# Side-chain changes in a minibinder against purine nucleoside permease

The target was a bacterial purine nucleoside permease.

Target sequence: MSVLSDKVDAPPPQPPHRLLGRKGKRLARAVAVGALLAAGVGASTQPGAQLAPESHARKVKVLIISMFAPEAQPWIDKLGLTQDVPVPGLSIDYPNVHCNASDVCQLTTGMGKANAASSVSALIYSGKFDLQRTYFLVAGIAGIDPSQGTLGSAAWARFLVDSDIAWEIDAREVPASWPNGFIGINTQGPGQKPPLDYKTEVFRVNEALLQKALALSKGAVLDDNATARAYRANYPSAPANQPPSVVQCDTAAGNTYWHGAKLGEREAAWVKLLTDGQGTYCTTQQEDNATFEALTRGAKAGLLDLQRVAVLRTASNFDRPYPGQTPYDSLVNSNSGGFVPSLNNLYLAGGPLVNEIVTRWSVWKHGVPSP

Starting binder sequence: SSGALQRLLKKLQEINDTNPKYAGMFNFRMMVIFDRFWVLYMREKKEAGDDSDDVEEMVEAFLEYYDKQ

A model of the two together, with the target as the first chain:
Amino acid sequence: MSVLSDKVDAPPPQPPHRLLGRKGKRLARAVAVGALLAAGVGASTQPGAQLAPESHARKVKVLIISMFAPEAQPWIDKLGLTQDVPVPGLSIDYPNVHCNASDVCQLTTGMGKANAASSVSALIYSGKFDLQRTYFLVAGIAGIDPSQGTLGSAAWARFLVDSDIAWEIDAREVPASWPNGFIGINTQGPGQKPPLDYKTEVFRVNEALLQKALALSKGAVLDDNATARAYRANYPSAPANQPPSVVQCDTAAGNTYWHGAKLGEREAAWVKLLTDGQGTYCTTQQEDNATFEALTRGAKAGLLDLQRVAVLRTASNFDRPYPGQTPYDSLVNSNSGGFVPSLNNLYLAGGPLVNEIVTRWSVWKHGVPSP
Amino acid sequence: SSGALQRLLKKLQEINDTNPKYAGMFNFRMMVIFDRFWVLYMREKKEAGDDSDDVEEMVEAFLEYYDKQ
């Protein structure tokens, strides 16, 4: 009896796309991209110990976590991250961690929760990095609530709230009194806090590190452009119609790319509910709770310090239309001008923290300094 | 200043604003296409040993890629 499942026709492989011009193209010897385990597997005989880094593991002062190439490249360029470290289990699109001589490294996970958790976990357990004193900067773009910021605004999160872990009934099929069909798992209706049994629904960053990040970035001159100025002028109120600024407000993580005022009000209510009123929703993105859970597991294994994680999101777009714009046009057709500034502002707002940690490592290696 | 990626994105924004063929290009769909383009383009440059930084060539390469999507 033959096994047939591995013989089912896959779609034909796409031919390699050739992007170099004829004058730059040549046959390059392919680098073997295999599951090459580092030779850093050493014997440890310490009884009762959690995991420990391999003796040849690279020390890392700061790991910058990006989700796709546009977020990663400014860090690679501005910090000279030219030392490539292949890591088995990373995405085939982003198979290397990029480091410099100052022990700053950068990982690109791929977009979405599955990619983020997979790549961060692969890095943590690779045996190639000593993360015991590492600071982690999650730095990506997001949609922003116009009541909390604008195109290019840089938001430091205290709370990370998952917006996928819920029960949902189509809004057209719920009681008329319900604002939407989105309710907590194991609850009776809107406004009831779920028991948080998935253990990934809410995370809180270290307050001391958050306050350092805010203080170091509050003087940053953020990037802006004429397209973004023209687009945000359609919003009637500050801060949306004002230049970008550094703010503290909180982030919702969901794989579903939702859009619109009604869904944005749902997210604001959800963040408030799950944080007992302490969190203020401002940004929406697709990764951060998954990244933080992967880091949480690394910390529980003794491989890193969860008190050393900061979360930055910069606004590439609003999460909802301006008055008179349809949600469809806002989502599908608009060009807000926020994409390029949001990418630059990851470095402009986040770079001061990275530079501070590296230049004052003799202090920061012991933990977040006092105020 | 910004590196090659940022200069390329700025050029593409200008093309979106000035060239009727590409009016409306600079949207969410383009951002996803751009990410894939950049990954492939930089892989090809590395495999070819090409460390050049010719943004006009990158624009041509991107628009050729984009037009096929």

All structures were computer models, and the effects on binding were predicted from their interfaces rather than measured.

## W38V+E47I

The thing to know about W38V+E47I is that it greatly weakened the predicted interaction relative to the starting design, which remained the reference, the best design so far. W38, in the binder's second helix, had rested against target A69 and Q73 and hydrogen-bonded to Q73, whereas valine reached only A69. Binder E47 had merely grazed target A28 and R29, and isoleucine found no lasting partner. The binder shifted, and its L5 came away from target P70. Losing the large indole ring seemed the likelier cause, although neither change was tested alone.

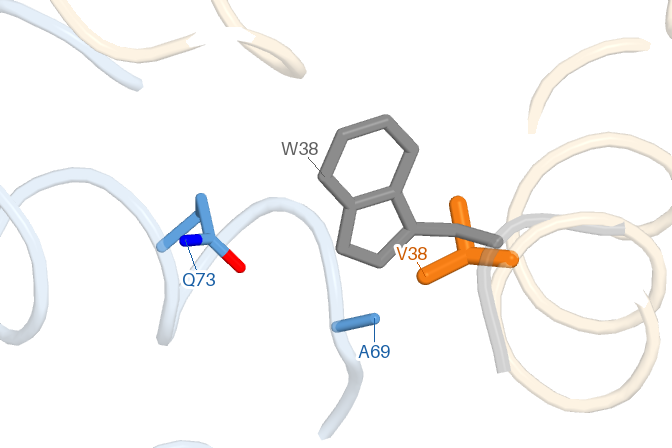
W38V beside target A69 and Q73, with the old side chain in gray, the new one in orange and target residues in blue. Only one of the repeated predictions is pictured each time, with dashes for its possible hydrogen bonds; the text follows the consensus of the predictions, so the two can differ.

## L9Y

The L9Y variant's engagement with the target likely faded sharply, and the change was dropped. In the binder's first helix, L9 had leaned on target F339. Tyrosine met target V340 and L343 instead, and as the binder moved, its M31 replaced its L5 against target P70. The longer, rigid side chain probably could not fit where leucine had sat.

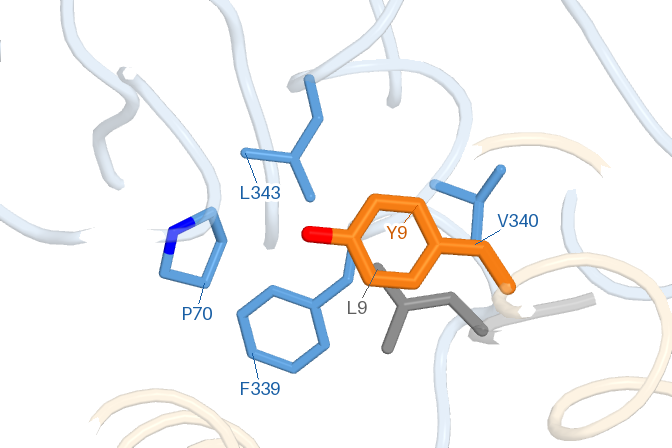
L9Y with target P70, F339, V340 and L343.

## F26G+F37A

With F26G+F37A, predicted binding weakened severely, so the reference stood. F26, in the loop between the binder's first two helices, had covered target N335 and F339, while binder F37, in the second helix, had no consistent partner. The variant could not be placed reliably on the target, leaving no new contacts to read. Glycine removed an aromatic surface and may have loosened the loop, but F37A could also have contributed.

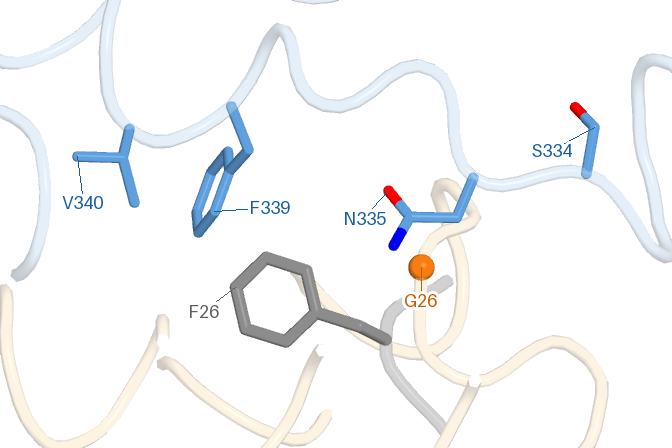
F26G with target S334, N335, F339 and V340.

## N27S

The point about N27S is that it left the predicted interaction essentially alone, and it was not kept. This binder loop residue had brushed target V332 and S334, and serine brushed only V332. A shift let binder D17 hydrogen-bond to target N335, without a clear net benefit. Exchanging small polar residues at such a loose contact apparently mattered little.

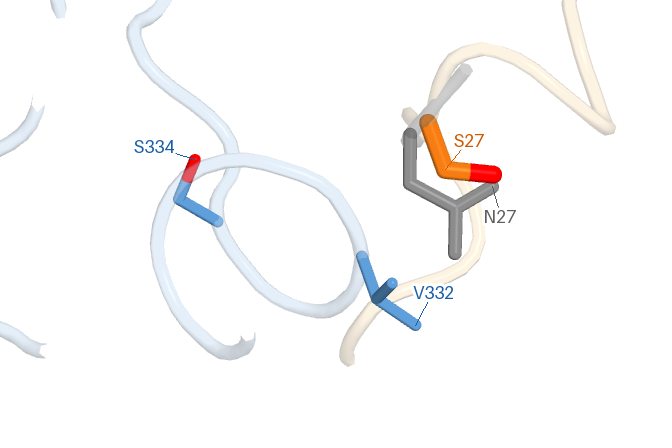
N27S with target V332 and S334.

## W38N

The W38N variant's engagement with the target likely fell a long way, leaving the reference unchanged. Tryptophan had lain against target A69 and Q73, but with asparagine the model gave no trustworthy binding position. This single change isolated the importance of binder W38. Asparagine can form hydrogen bonds too, so what it lacked was presumably the ring's reach and broad nonpolar face.

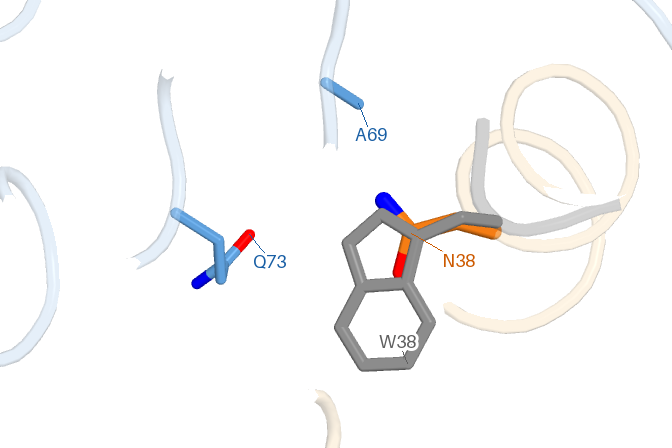
W38N with target A69 and Q73.

## Q6I

With Q6I, predicted binding improved, and the variant became the reference. In the binder's first helix, glutamine had touched target P74 and hydrogen-bonded to target N344. Isoleucine gave up that bond and settled against target V340 and L343, while binder K10 also reached V340. A branched hydrocarbon probably suited this nonpolar helical surface better than an amide, which is costly to withdraw from water.

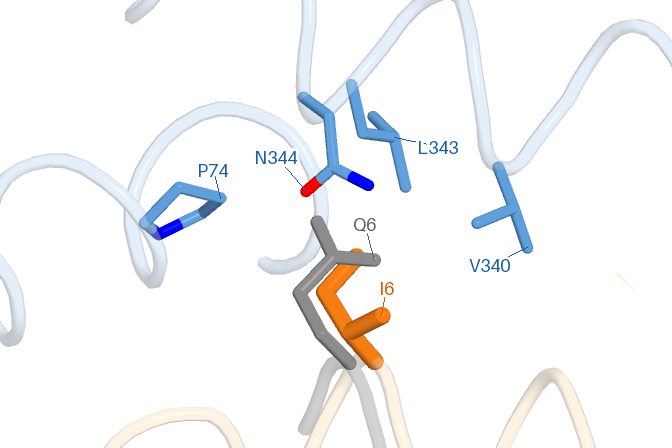
Q6I with target P74, V340, L343 and N344.

## V39S

What mattered about V39S was that it weakened the predicted interaction, so valine stayed. From the binder's second helix, V39 had pressed against target D93 and Y94, which serine scarcely reached. The binder moved, and its F37 and Y41 lost their contacts in the target's L19 and L20 segment. A small polar side chain was probably a poor replacement for valine's methyl groups beside the tyrosine.

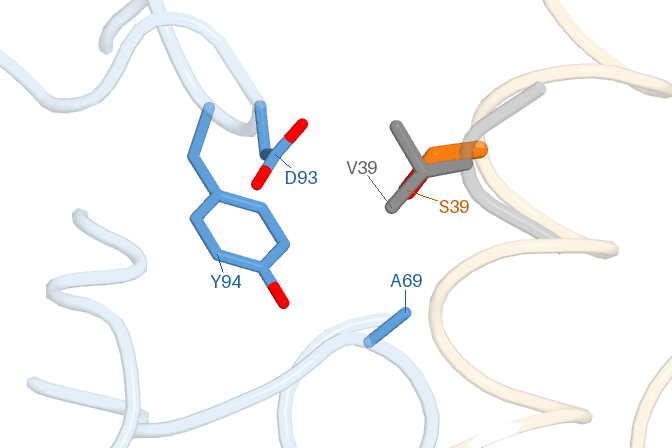
V39S with target A69, D93 and Y94.

## E57T

The E57T variant's engagement with the target likely remained steady, and the change was not carried forward. E57, in the binder's third helix, had hydrogen-bonded to the backbone of target G21, whereas threonine made no persistent contact. The bond from the backbone of binder G3 to target D77 also disappeared. These bonds seemed to contribute little, perhaps because water could replace them.

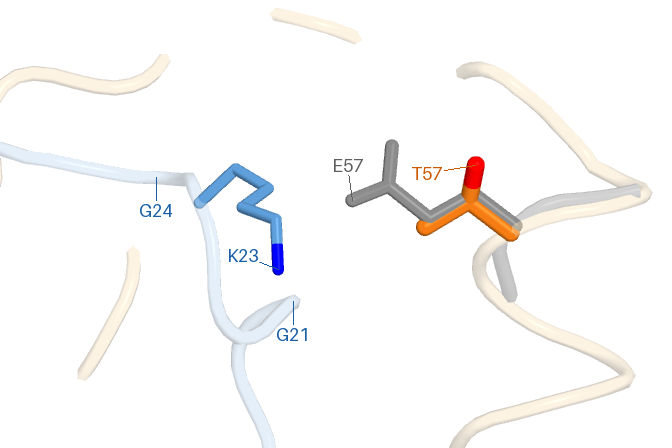
E57T with target G21, K23 and G24.

## V39L+E44A

With V39L+E44A, both in the binder's second helix, modelled binding weakened, and the Q6I design remained the reference. Leucine retained valine's partners, target D93 and Y94. Alanine, however, lost the glutamate's packing along target R18, L19 and L20 and its hydrogen bonds to the backbone there. Binder W38 also slipped off target A69. Either the missing glutamate or crowding by the larger leucine could have been responsible.

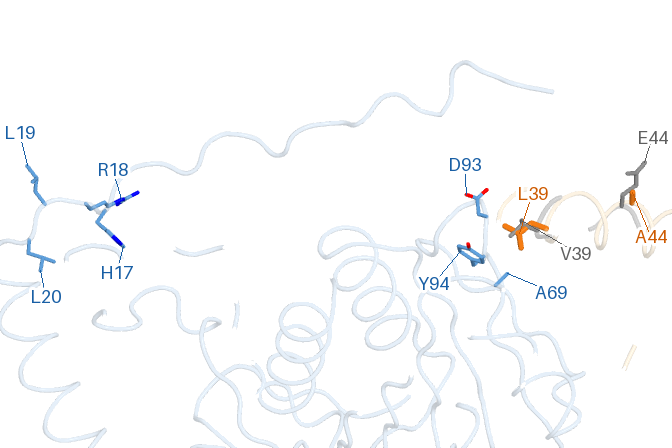
V39L+E44A with target R18, L19, L20, D93 and Y94.

## N16S+M31P

The thing to know about N16S+M31P is that it strengthened the predicted interaction, and both changes joined Q6I in the reference. In the binder's first helix, N16 had only skimmed target N335, whereas serine hydrogen-bonded to it. Near the start of the second helix, proline kept methionine's contact with target F339 and added target F68. The binder resettled, bringing its F28 onto target L331 and taking its I6 off target V340.

Proline is often tolerated in a helix's first turn, and its ring sits well against aromatic side chains. That offered one plausible explanation and the serine bond another, but the pair did not separate them.

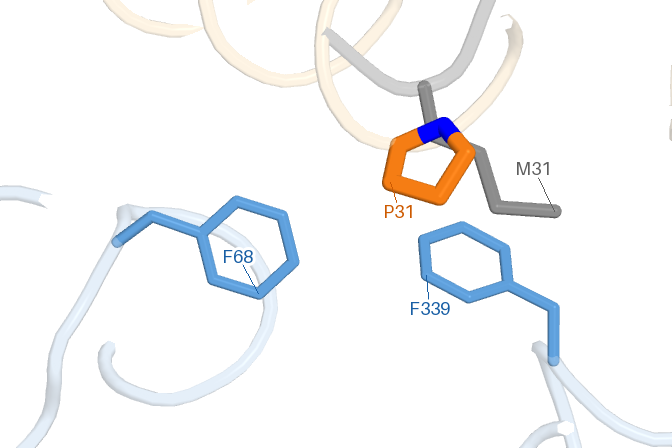
M31P with target F68 and F339.

## N27S on the Q6I+N16S+M31P background

This N27S variant's engagement with the target likely intensified, making it the new reference. By now binder N27 was hydrogen-bonding to the backbone of target V332 and touching N333. Serine preserved those contacts, added packing against V332 and allowed a bond between its own backbone and that of target S334. Next door, binder F28 gained a similar backbone bond with target L331 and contact with S330. Binder V32 also met target M111, although binder W38 let go of target Q73.

The shorter side chain probably let the two backbones draw together. The same change had been neutral earlier, which suggested that its value depended on how N16S+M31P had positioned the loop.

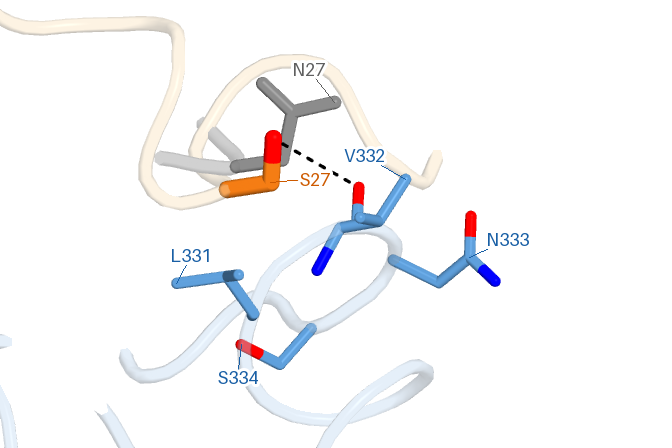
N27S with target L331, V332, N333 and S334.

## Y41I

With Y41I, computed binding weakened, and tyrosine was retained. In the reference, this residue of the binder's second helix had no stable target contact. Isoleucine reached target L20, as did binder K45, and binder W38 recovered target Q73. But the shift cost binder S27 its packing against target V332 and its backbone bond to S334, and drew binder F28 off target S330. The loop contacts were apparently worth more than those gained along the helix.

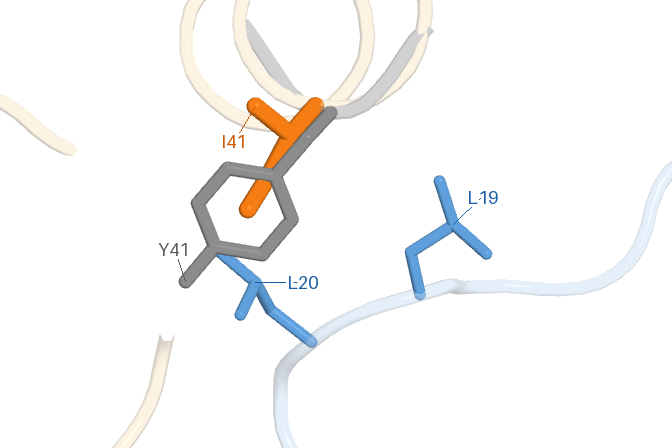
Y41I with target L19 and L20, with the previous binder superimposed on the new pose.

## F26Y

The point about F26Y is that it weakened the predicted interaction, so the reference was unchanged. Tyrosine kept phenylalanine's contact with target F339 and added N335, yet binder M30 lost target F339 and binder F28 lost target S330. Accommodating the extra hydroxyl may have disturbed the neighbouring packing.

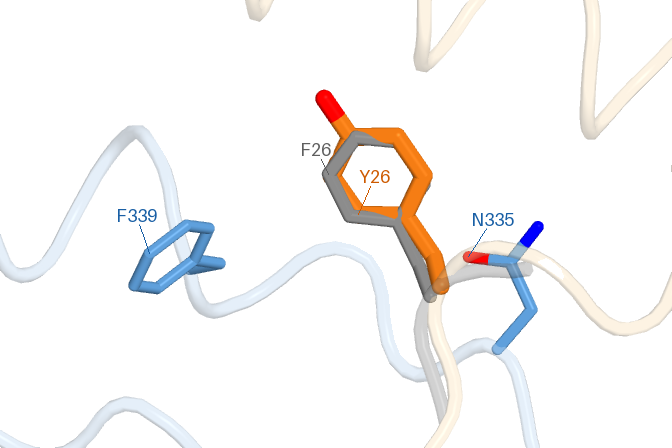
F26Y with target N335 and F339.

## F26L+E44H

The F26L+E44H variant's engagement with the target likely faded steeply, and neither change was kept. Leucine lost the contact with target F339 and only grazed S334 and N335. Binder S27 lost its packing against target V332 and N333 and its backbone bond to S334, though binder W38 regained target Q73. Neither glutamate nor histidine at binder position 44 held a lasting contact here, so the missing aromatic ring was the more plausible cause, without being isolated.

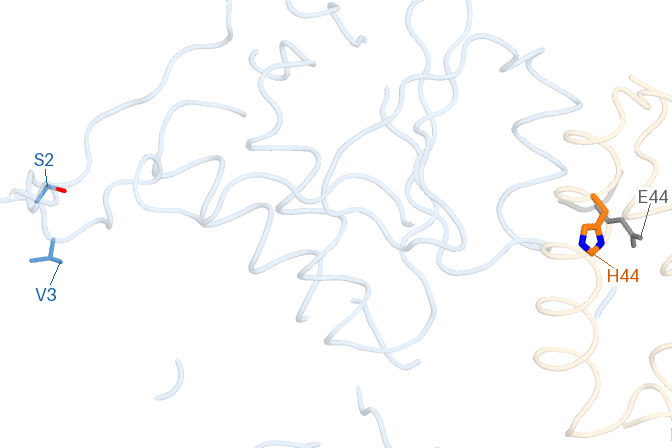
E44H with target S2 and V3.

## The resulting design

The best design overall carried Q6I+N16S+N27S+M31P. Its predicted binding was far better than the starting design's, and its interface was modelled with confidence.

Final binder sequence: SSGALIRLLKKLQEISDTNPKYAGMFSFRMPVIFDRFWVLYMREKKEAGDDSDDVEEMVEAFLEYYDKQ

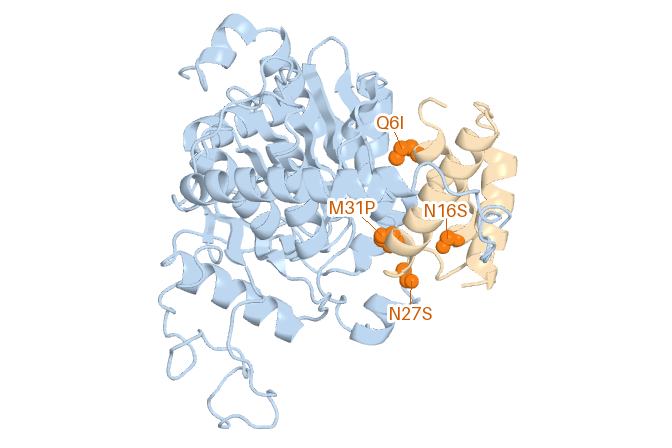
The whole final complex, with the target in pale blue, the binder in pale orange and side chains that differ from the start as orange spheres.

## What this target wants from a binder

The predictions favored well-fitted nonpolar side chains along the target helix bearing F339 and L343. On the binder, that meant isoleucine at 6, leucine at 9 and phenylalanine at 26. They also favored serine at 16 and proline at 31, tested only as a pair. With those present, serine was preferred at 27, where the binder's loop bonded backbone to backbone with target L331 and S334, and binder F28 lay against target Y257, H259 and N317.

Along the binder's second helix, the preferred residues were a bulky tryptophan at 38 against target A69 and a compact valine at 39 against target D93 and Y94. Binder D35 hydrogen-bonded to target Y94 and the A69 backbone, and binder R36 and R43 formed salt bridges with target D93, although these positions were never varied.

The predictions argued against tyrosine at binder positions 9 or 26, small replacements for W38, serine at 39 and isoleucine at 41, and less directly against removing the ring at 26. Once the binder's loop was closely seated, they favored preserving that fit over gaining contacts elsewhere.